The starting design is a 113-residue nanobody (VHH) directed at the serine/threonine-protein kinase RsbW from Micrococcaceae. Every structure and binding effect described here comes from computer prediction, with no laboratory measurement.

Target: MTDPVVTRSRRGPATSQTVEALQDDLEALWDDACHVAERERMAFTLAVVEAASNVVDHAVPSSPAGVHLSVELTISPDRLTAEIYEINAEPARIDLEESRRMDTLADSGRGLALMRTLLDTVVYERRDGTNVWVLSRTRAPHR

Starting design: DVQLQASGGGSVQAGGSLRLSCVASQNIVSRFVMGWYRQVPGSQRERVALIYDDKNFYAGSVEGRFTISRDNAKNSIYLQMNNLKPEDSAVYYCRAYYYRIYWGQGTQVTVSS

The predicted pose of the binder on its target:
Amino acid sequence: MTDPVVTRSRRGPATSQTVEALQDDLEALWDDACHVAERERMAFTLAVVEAASNVVDHAVPSSPAGVHLSVELTISPDRLTAEIYEINAEPARIDLEESRRMDTLADSGRGLALMRTLLDTVVYERRDGTNVWVLSRTRAPHR
Amino acid sequence: DVQLQASGGGSVQAGGSLRLSCVASQNIVSRFVMGWYRQVPGSQRERVALIYDDKNFYAGSVEGRFTISRDNAKNSIYLQMNNLKPEDSAVYYCRAYYYRIYWGQGTQVTVSS
Repeated sequence: MTDPVVTRSRRGPATSQTVEALQDDLEALWDDACHVAERERMAFTLAVVEAASNVVDHAVPSSPAGVHLSVELTISPDRLTAEIYEINAEPARIDLEESRRMDTLADSGRGLALMRTLLDTVVYERRDGTNVWVLSRTRAPHR
Repeated sequence: DVQLQASGGGSVQAGGSLRLSCVASQNIVSRFVMGWYRQVPGSQRERVALIYDDKNFYAGSVEGRFTISRDNAKNSIYLQMNNLKPEDSAVYYCRAYYYRIYWGQGTQVTVSS
């Protein structure tokens, strides 16, 4: 019998209050997904929070409505996945290859080195007029 | 809840050194993601240093000058700050993460030229 797929979503203005609410959502998610290994939960949550904080800190509004943050979290039997949308934000360019070339764990304030340490997939792309972070971590076999 | 007590701030001349300490109320330092953040009034808190799974992460502005460490027996983390600059002046906060974020009370660091 496979574990069920668990999903959670959060949308709001790109503010620190929305990121705090997202942290509460993740805590509740782990109460419902108790079979995920402790280190995997912590790594995934830290990476999601870092990426959401990037939206708050760096996204440039493309309209008077302001930047909104939308997060879709998926826990499946074999992976943890987050999609983080920067809604009403200007296109942005992030050099993910530059972060790989760095020998230190220092970064320019976006947490890319940290996210790459915590995740298997870190992709930033523009999708249908919206900037999207695609983040995932493969789950370890049952522990 | 986890309680964190930061200390070791103070006033120092540029080029000087300080060591910050953060003691946790529970035996958590080996299990939590621990770190230091700083804030100047009117600005957002910025990450200074983090310890995760025996790896240390630093802001570029402090790389090579600051060192984060942990002592599990004392349930503490430290931030050794060398070659301090006036722009390092801020309130420094320790932070712990285990499913949620916990913040300590700040400790003021003032670096005069």

Numbering runs sequentially along each chain rather than following an antibody scheme. The binder's CDR3, including Y97 to I101, lies across target helices bearing Q23, E27, W30, E38, R41, M42 and T45. In CDR2, Y52 meets target L118 and F57 rests against target L105, A113, L114 and T117, while V33 in CDR1 touches target L46. Binder R31, R47, D53 and R100 form salt bridges with target E38, E50, R39 and E27, respectively.

All replacements are in the binder. Each variant is built on, and compared with, the best design so far, called the working design.

## Variant 1: R31T+F32Y

In CDR1, R31 pairs with target E38, while F32 has no lasting contact. What does R31T+F32Y do?

Result: Predicted affinity is essentially unchanged, and the starting design stays. T31 gives up the salt bridge and only grazes target M42, and Y32 remains out of contact. New contacts from binder V33, L50 and Y52 may offset the loss.

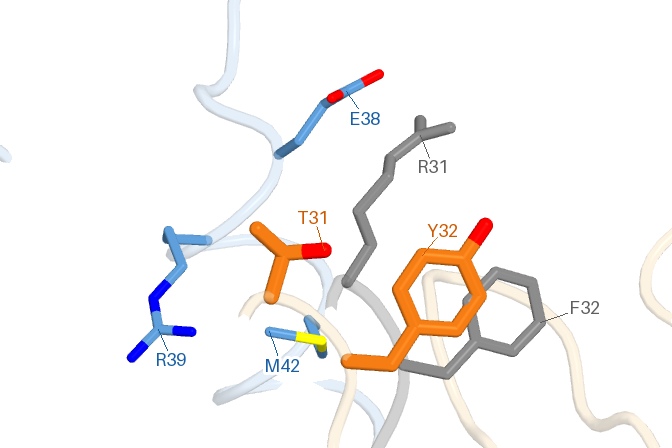
R31T+F32Y near target E38, R39 and M42, with old side chains in gray, new ones in orange and target residues in blue. Dashes in these pictures mark polar contacts in a single prediction; the text counts only contacts that most of the models share.

## Variant 2: Y97F

Y97 in CDR3 lies against target T45. What happens when Y97F removes its hydroxyl?

Result: Predicted affinity increases greatly, and this becomes the working design. F97 reaches target L46 as well as T45. Binder L50 now meets target L114, and binder Y52 adds target L46 and T117. A ring without a polar tip probably settles more easily against this largely nonpolar helix face.

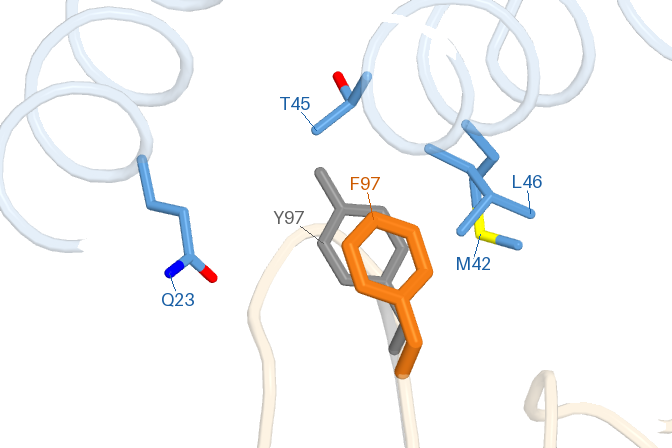
Y97F with target Q23, M42, T45 and L46.

## Variant 3: F57D+F97Y

F57 in CDR2 covers target L105, A113, L114 and T117, and F97 touches target T45 and L46. How does F57D+F97Y compare?

Result: It ranks far worse and is dropped. No reliable binding arrangement emerges, so contacts cannot be read. The variant reverses the favorable Y97F and puts a charge where a ring met a hydrophobic patch, and both probably contribute.

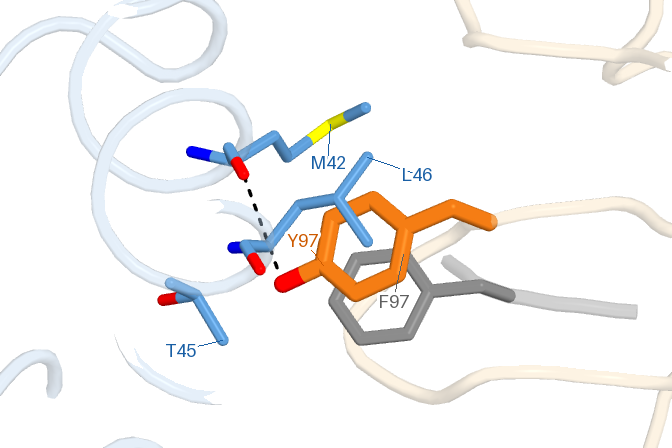
F97Y with target M42, T45 and L46.

## Variant 4: V33L+Y99F

V33 in CDR1 touches target L46. Y99 in CDR3 lies among target W30, E38, R41 and M42 and hydrogen-bonds to the E38 backbone. What follows from V33L+Y99F?

Result: The modelled interface deteriorates, so neither replacement is kept. L33 adds target L114, and F99 keeps the ring contacts and adds target T45 but cannot make the hydrogen bond. Binder L50 loses target L114, and binder Y52 and F57 lose target T117. The larger leucine may displace CDR2, although the pair does not isolate the cause.

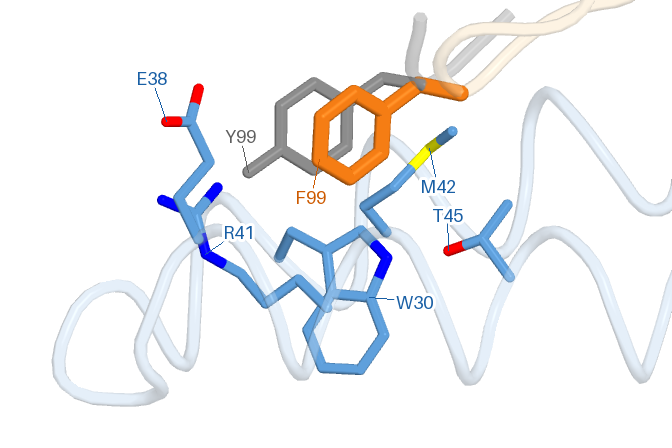
Y99F with target W30, E38, R41, M42 and T45.

## Variant 5: Y52N

Y52 in CDR2 spans target L46, L114, T117 and L118. What is the effect of the smaller, polar side chain in Y52N?

Result: Predicted affinity decreases, and Y52 stays. N52 manages only a slight touch on target L118. Asparagine seems too short and polar to cover this leucine-rich surface.

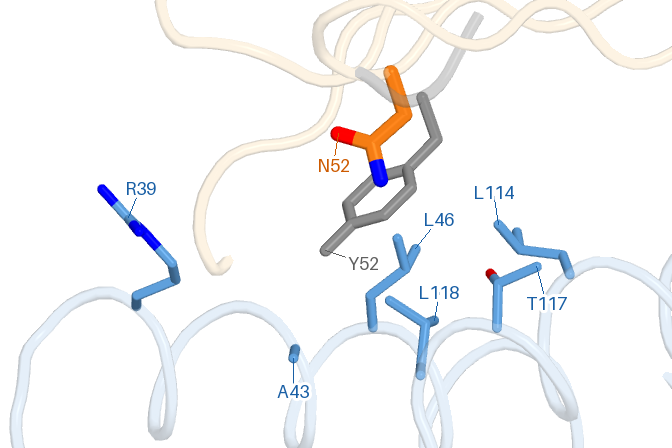
Y52N with target R39, A43, L46, L114, T117 and L118.

## Variant 6: F32L+D53E

F32 makes no persistent contact, and D53 in CDR2 forms a salt bridge with target R39. Where does F32L+D53E rank?

Result: It ranks better, and both replacements enter the working design. E53 keeps the bridge, L32 stays off the target, and binder R31 regains the bridge to target E38 seen at the start. Glutamate's extra reach may ease the pairing, or L32 may help position CDR1. Their contributions cannot be separated.

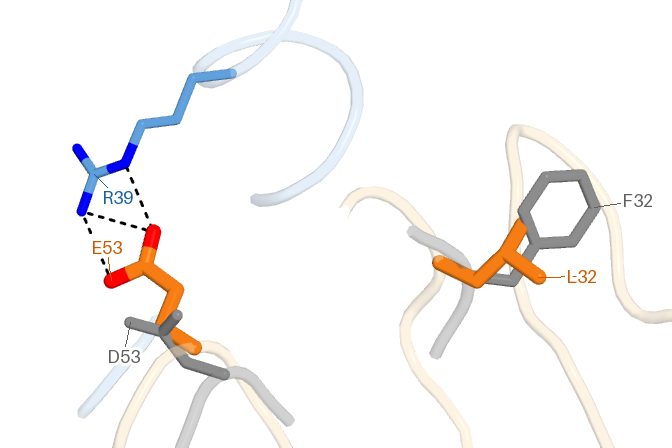
F32L+D53E with target R39.

## Variant 7: F57W+Y99L

F57 occupies the patch around target L105 and L114, and Y99 the site beside target W30. How does the interface respond to F57W+Y99L?

Result: Predicted affinity decreases sharply, and the variant is set aside. W57 reaches target M102 and D103, hydrogen-bonding to the M102 backbone, but leaves A113. L99 retains only target R41 and M42, and binder R95 loses a salt bridge with target E50. The larger ring may shift the binder while leucine underfills its site.

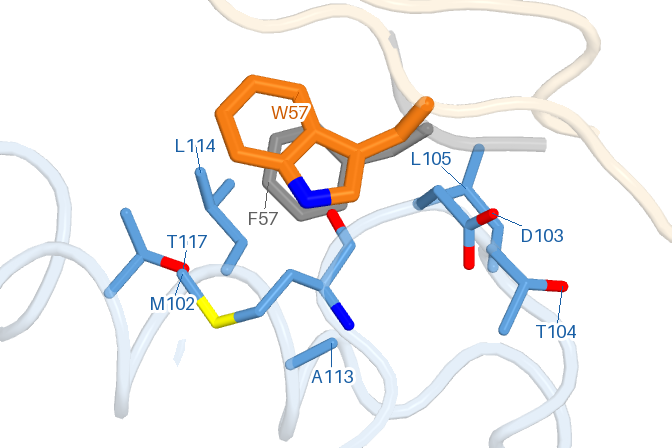
F57W with target M102, D103, T104, L105, A113, L114 and T117.

## Variant 8: L50Y+R100N

L50 in CDR2 touches target L114. R100 in CDR3 lies against target Q23 and forms salt bridges with target D24 and E27. What comes of L50Y+R100N?

Result: This variant ranks far worse and is discarded. The prediction yields no dependable placement of the binder. Losing the positive charge beside an acidic patch, crowding at position 50, or both could be responsible.

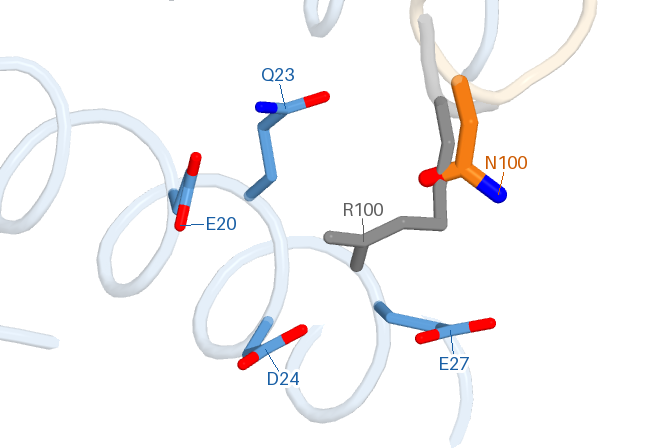
R100N with target E20, Q23, D24 and E27.

## Variant 9: A59G+Y98H

A59 in CDR2 brushes target L105. Y98 in CDR3 hydrogen-bonds to target E38 and leans on target M42. Does A59G+Y98H alter the prediction?

Result: Predicted affinity holds about level, and the working design is unchanged. G59 grazes target D107, while H98 keeps the M42 contact without the hydrogen bond. That bond appears dispensable, at least in this combination.

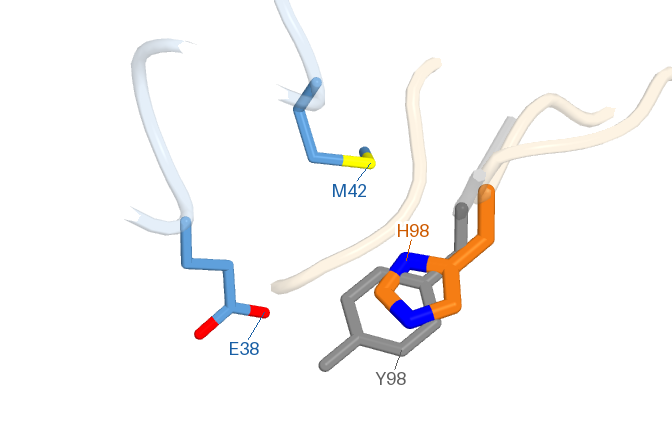
Y98H with target E38 and M42.

## Variant 10: Y98W+Y99H

Both tyrosines contact target E38 and M42, and Y99 also reaches target W30 and R41. What happens with the different rings of Y98W+Y99H?

Result: The modelled interface deteriorates, and both tyrosines stay. Each new ring touches only target M42. Since variant 9 tolerates losing the hydrogen bond at 98, the reduced coverage at 99 is the likelier cause, though tryptophan's bulk could also matter.

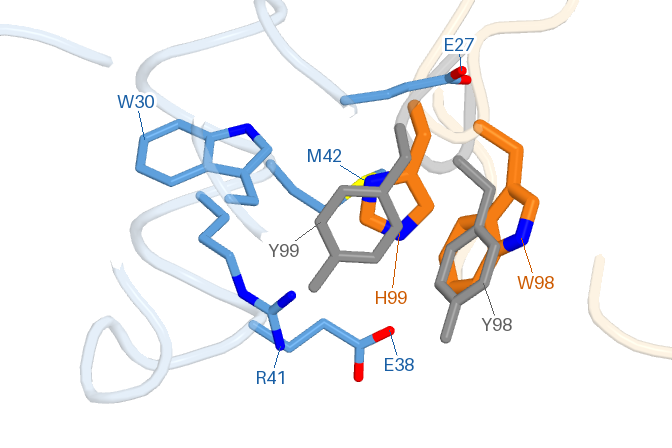
Y98W+Y99H with target E27, W30, E38, R41 and M42.

## Variant 11: Y99N

The Y99 ring sits against target W30, E38, R41 and M42. How does Y99N fare on its own?

Result: It ranks worse and is not retained. N99 hydrogen-bonds to target E27 but abandons the ring's contacts. The new polar link apparently cannot make up for the surface that tyrosine covers.

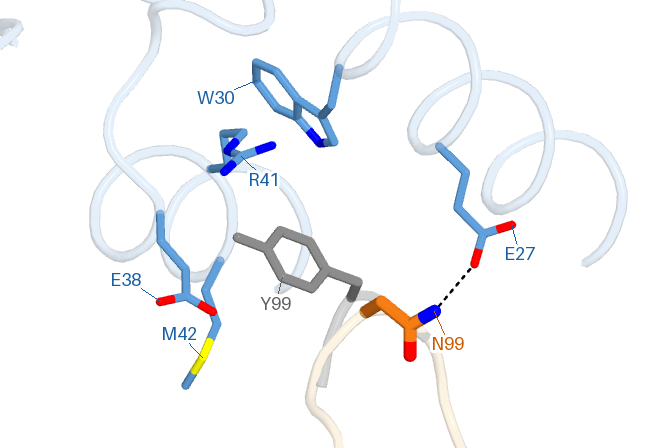
Y99N with target E27, W30, E38, R41 and M42.

## Variant 12: L50F+F97I

L50 meets target L114, and F97 now lies across target M42, T45 and L46. Both positions stay hydrophobic in L50F+F97I, so what changes?

Result: Predicted affinity decreases steeply, leaving the working design in place. F50 still meets target L114, but I97 keeps only target L46, and binder Y99 loses target M42. A branched side chain probably cannot match the flat ring at 97. Added bulk at 50, shared with variant 8, may also hurt.

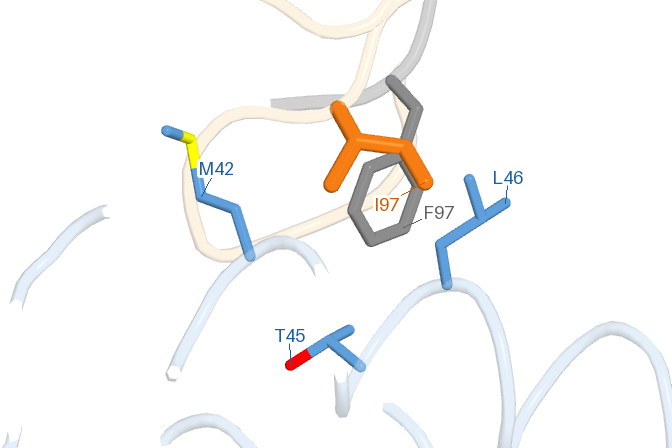
F97I with target M42, T45 and L46.

## Variant 13: F57R

F57 links the target's L105 loop to the helix carrying A113, L114 and T117. What does F57R do here?

Result: The modelled interface deteriorates severely, so F57 remains. R57 keeps target L105 but loses the helix, and binder R47 loses its own contact with L105. A flexible, charged side chain seems poorly suited to this mostly nonpolar patch.

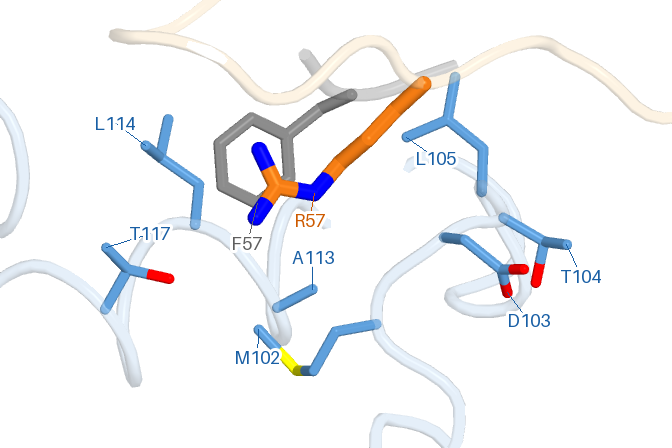
F57R with target M102, D103, T104, L105, A113, L114 and T117.

## Variant 14: E53T+Y99G

E53 pairs with target R39, and Y99 fills the site by target W30 and R41. How does E53T+Y99G rank?

Result: It ranks worse and is left behind. T53 has no stable partner, and G99 only skims target M42 and T45. The missing ring probably costs something, as in variant 11, so the salt bridge's share is unclear.

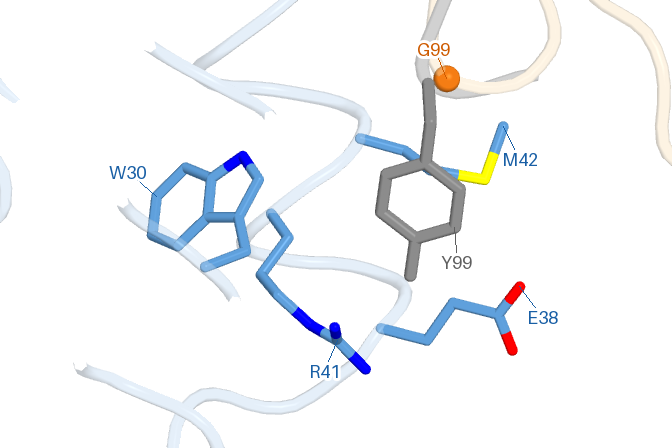
Y99G with target W30, E38, R41 and M42.

## Variant 15: Y58F

Y58 in CDR2 makes a backbone-to-backbone hydrogen bond with target L105. Does Y58F make a difference?

Result: The ranking hardly moves, and the working design stands. F58 makes no consistent contact, and binder R47 loses target L105. Neither the hydroxyl nor this particular backbone bond appears essential.

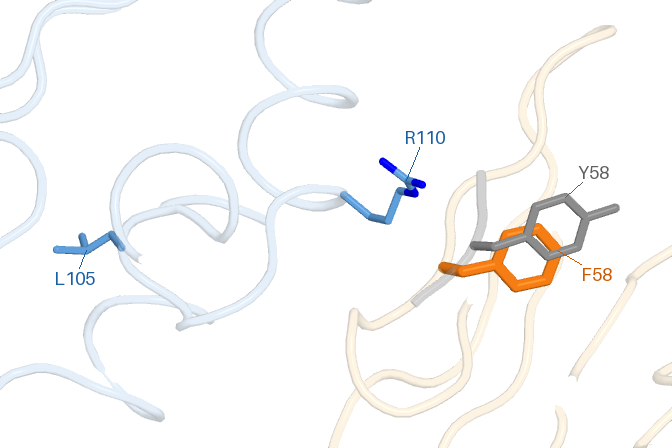
Y58F with target L105 and R110.

## Variant 16: A59W

A59 lightly touches target L105. What happens when A59W introduces a much larger side chain?

Result: Predicted affinity stays about the same, and A59 is kept. W59 lies against target G109 and G111, but binder R47 and F57 lose target L105, and binder Q44 loses target D57. Gains and losses may simply cancel.

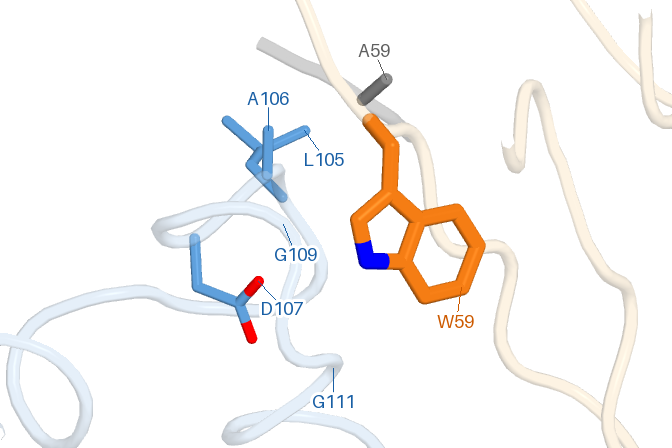
A59W with target L105, A106, D107, G109 and G111.

## Variant 17: E53W+I101N

E53 bridges to target R39. I101 in CDR3 touches target Q23 and V49, and its backbone hydrogen-bonds to Q23. What is the outcome of E53W+I101N?

Result: Predicted affinity decreases, and the pair is not adopted. W53 rests against target R39 without a charge pairing, while N101 is only faintly in touch with target Q23 and V49. Either loss could explain the decline.

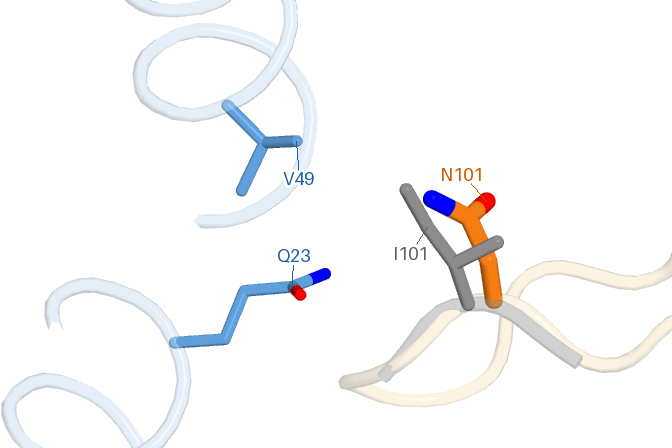
I101N with target Q23 and V49.

## Variant 18: Y58M+Y99F

Y58 bonds through its backbone to target L105, and Y99 contacts target W30, E38, R41 and M42. How does Y58M+Y99F compare?

Result: The modelled interface improves, and this becomes the working design. M58 makes its backbone bond with target D107 instead, and F99 preserves the ring's contacts. A better fit to the target loop or a less polar ring could account for the gain, but neither is isolated. The result also suggests that V33L is the liability in variant 4.

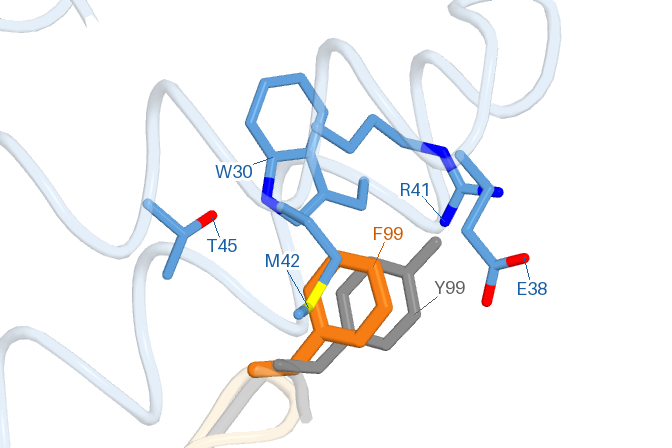
Y99F with target W30, E38, R41, M42 and T45.

## What the target wants

The best design overall is variant 18, carrying F32L+D53E+Y58M+Y97F+Y99F. It ranks far better than the start, and its interface is predicted with confidence.

Final design: DVQLQASGGGSVQAGGSLRLSCVASQNIVSRLVMGWYRQVPGSQRERVALIYEDKNFMAGSVEGRFTISRDNAKNSIYLQMNNLKPEDSAVYYCRAFYFRIYWGQGTQVTVSS

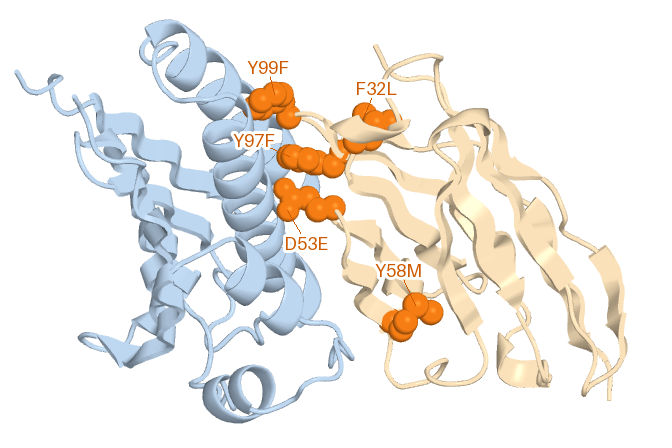
The whole final complex, with the target in pale blue, the binder in pale orange and side chains that differ from the start as orange spheres.

The predictions favor aromatic side chains at four binder positions. Phenylalanine at 97 covers target M42, T45, L46 and V49, and phenylalanine or tyrosine at 99 fills the site by target W30 and R41. Y52 and F57 cover the hydrophobic surface around target L114, extending to L118 and L105, respectively.

Around this core, the favored designs keep complementary charges: binder R100 against target E20, D24 and E27, binder E53 against target R39, and binder R47 against target E50 and D107. They also keep binder I101 beside target V49. None of these is tested alone, so their individual value is less certain. Binder positions 31, 32, 58, 59 and 98 appear more tolerant.

The predictions argue against charge at 57, a hydroxyl on the ring at 97, and small polar residues at 52 or 99. Larger side chains at 33, 50 and 57, and isoleucine at 97, also deserve caution, although that evidence comes only from paired replacements.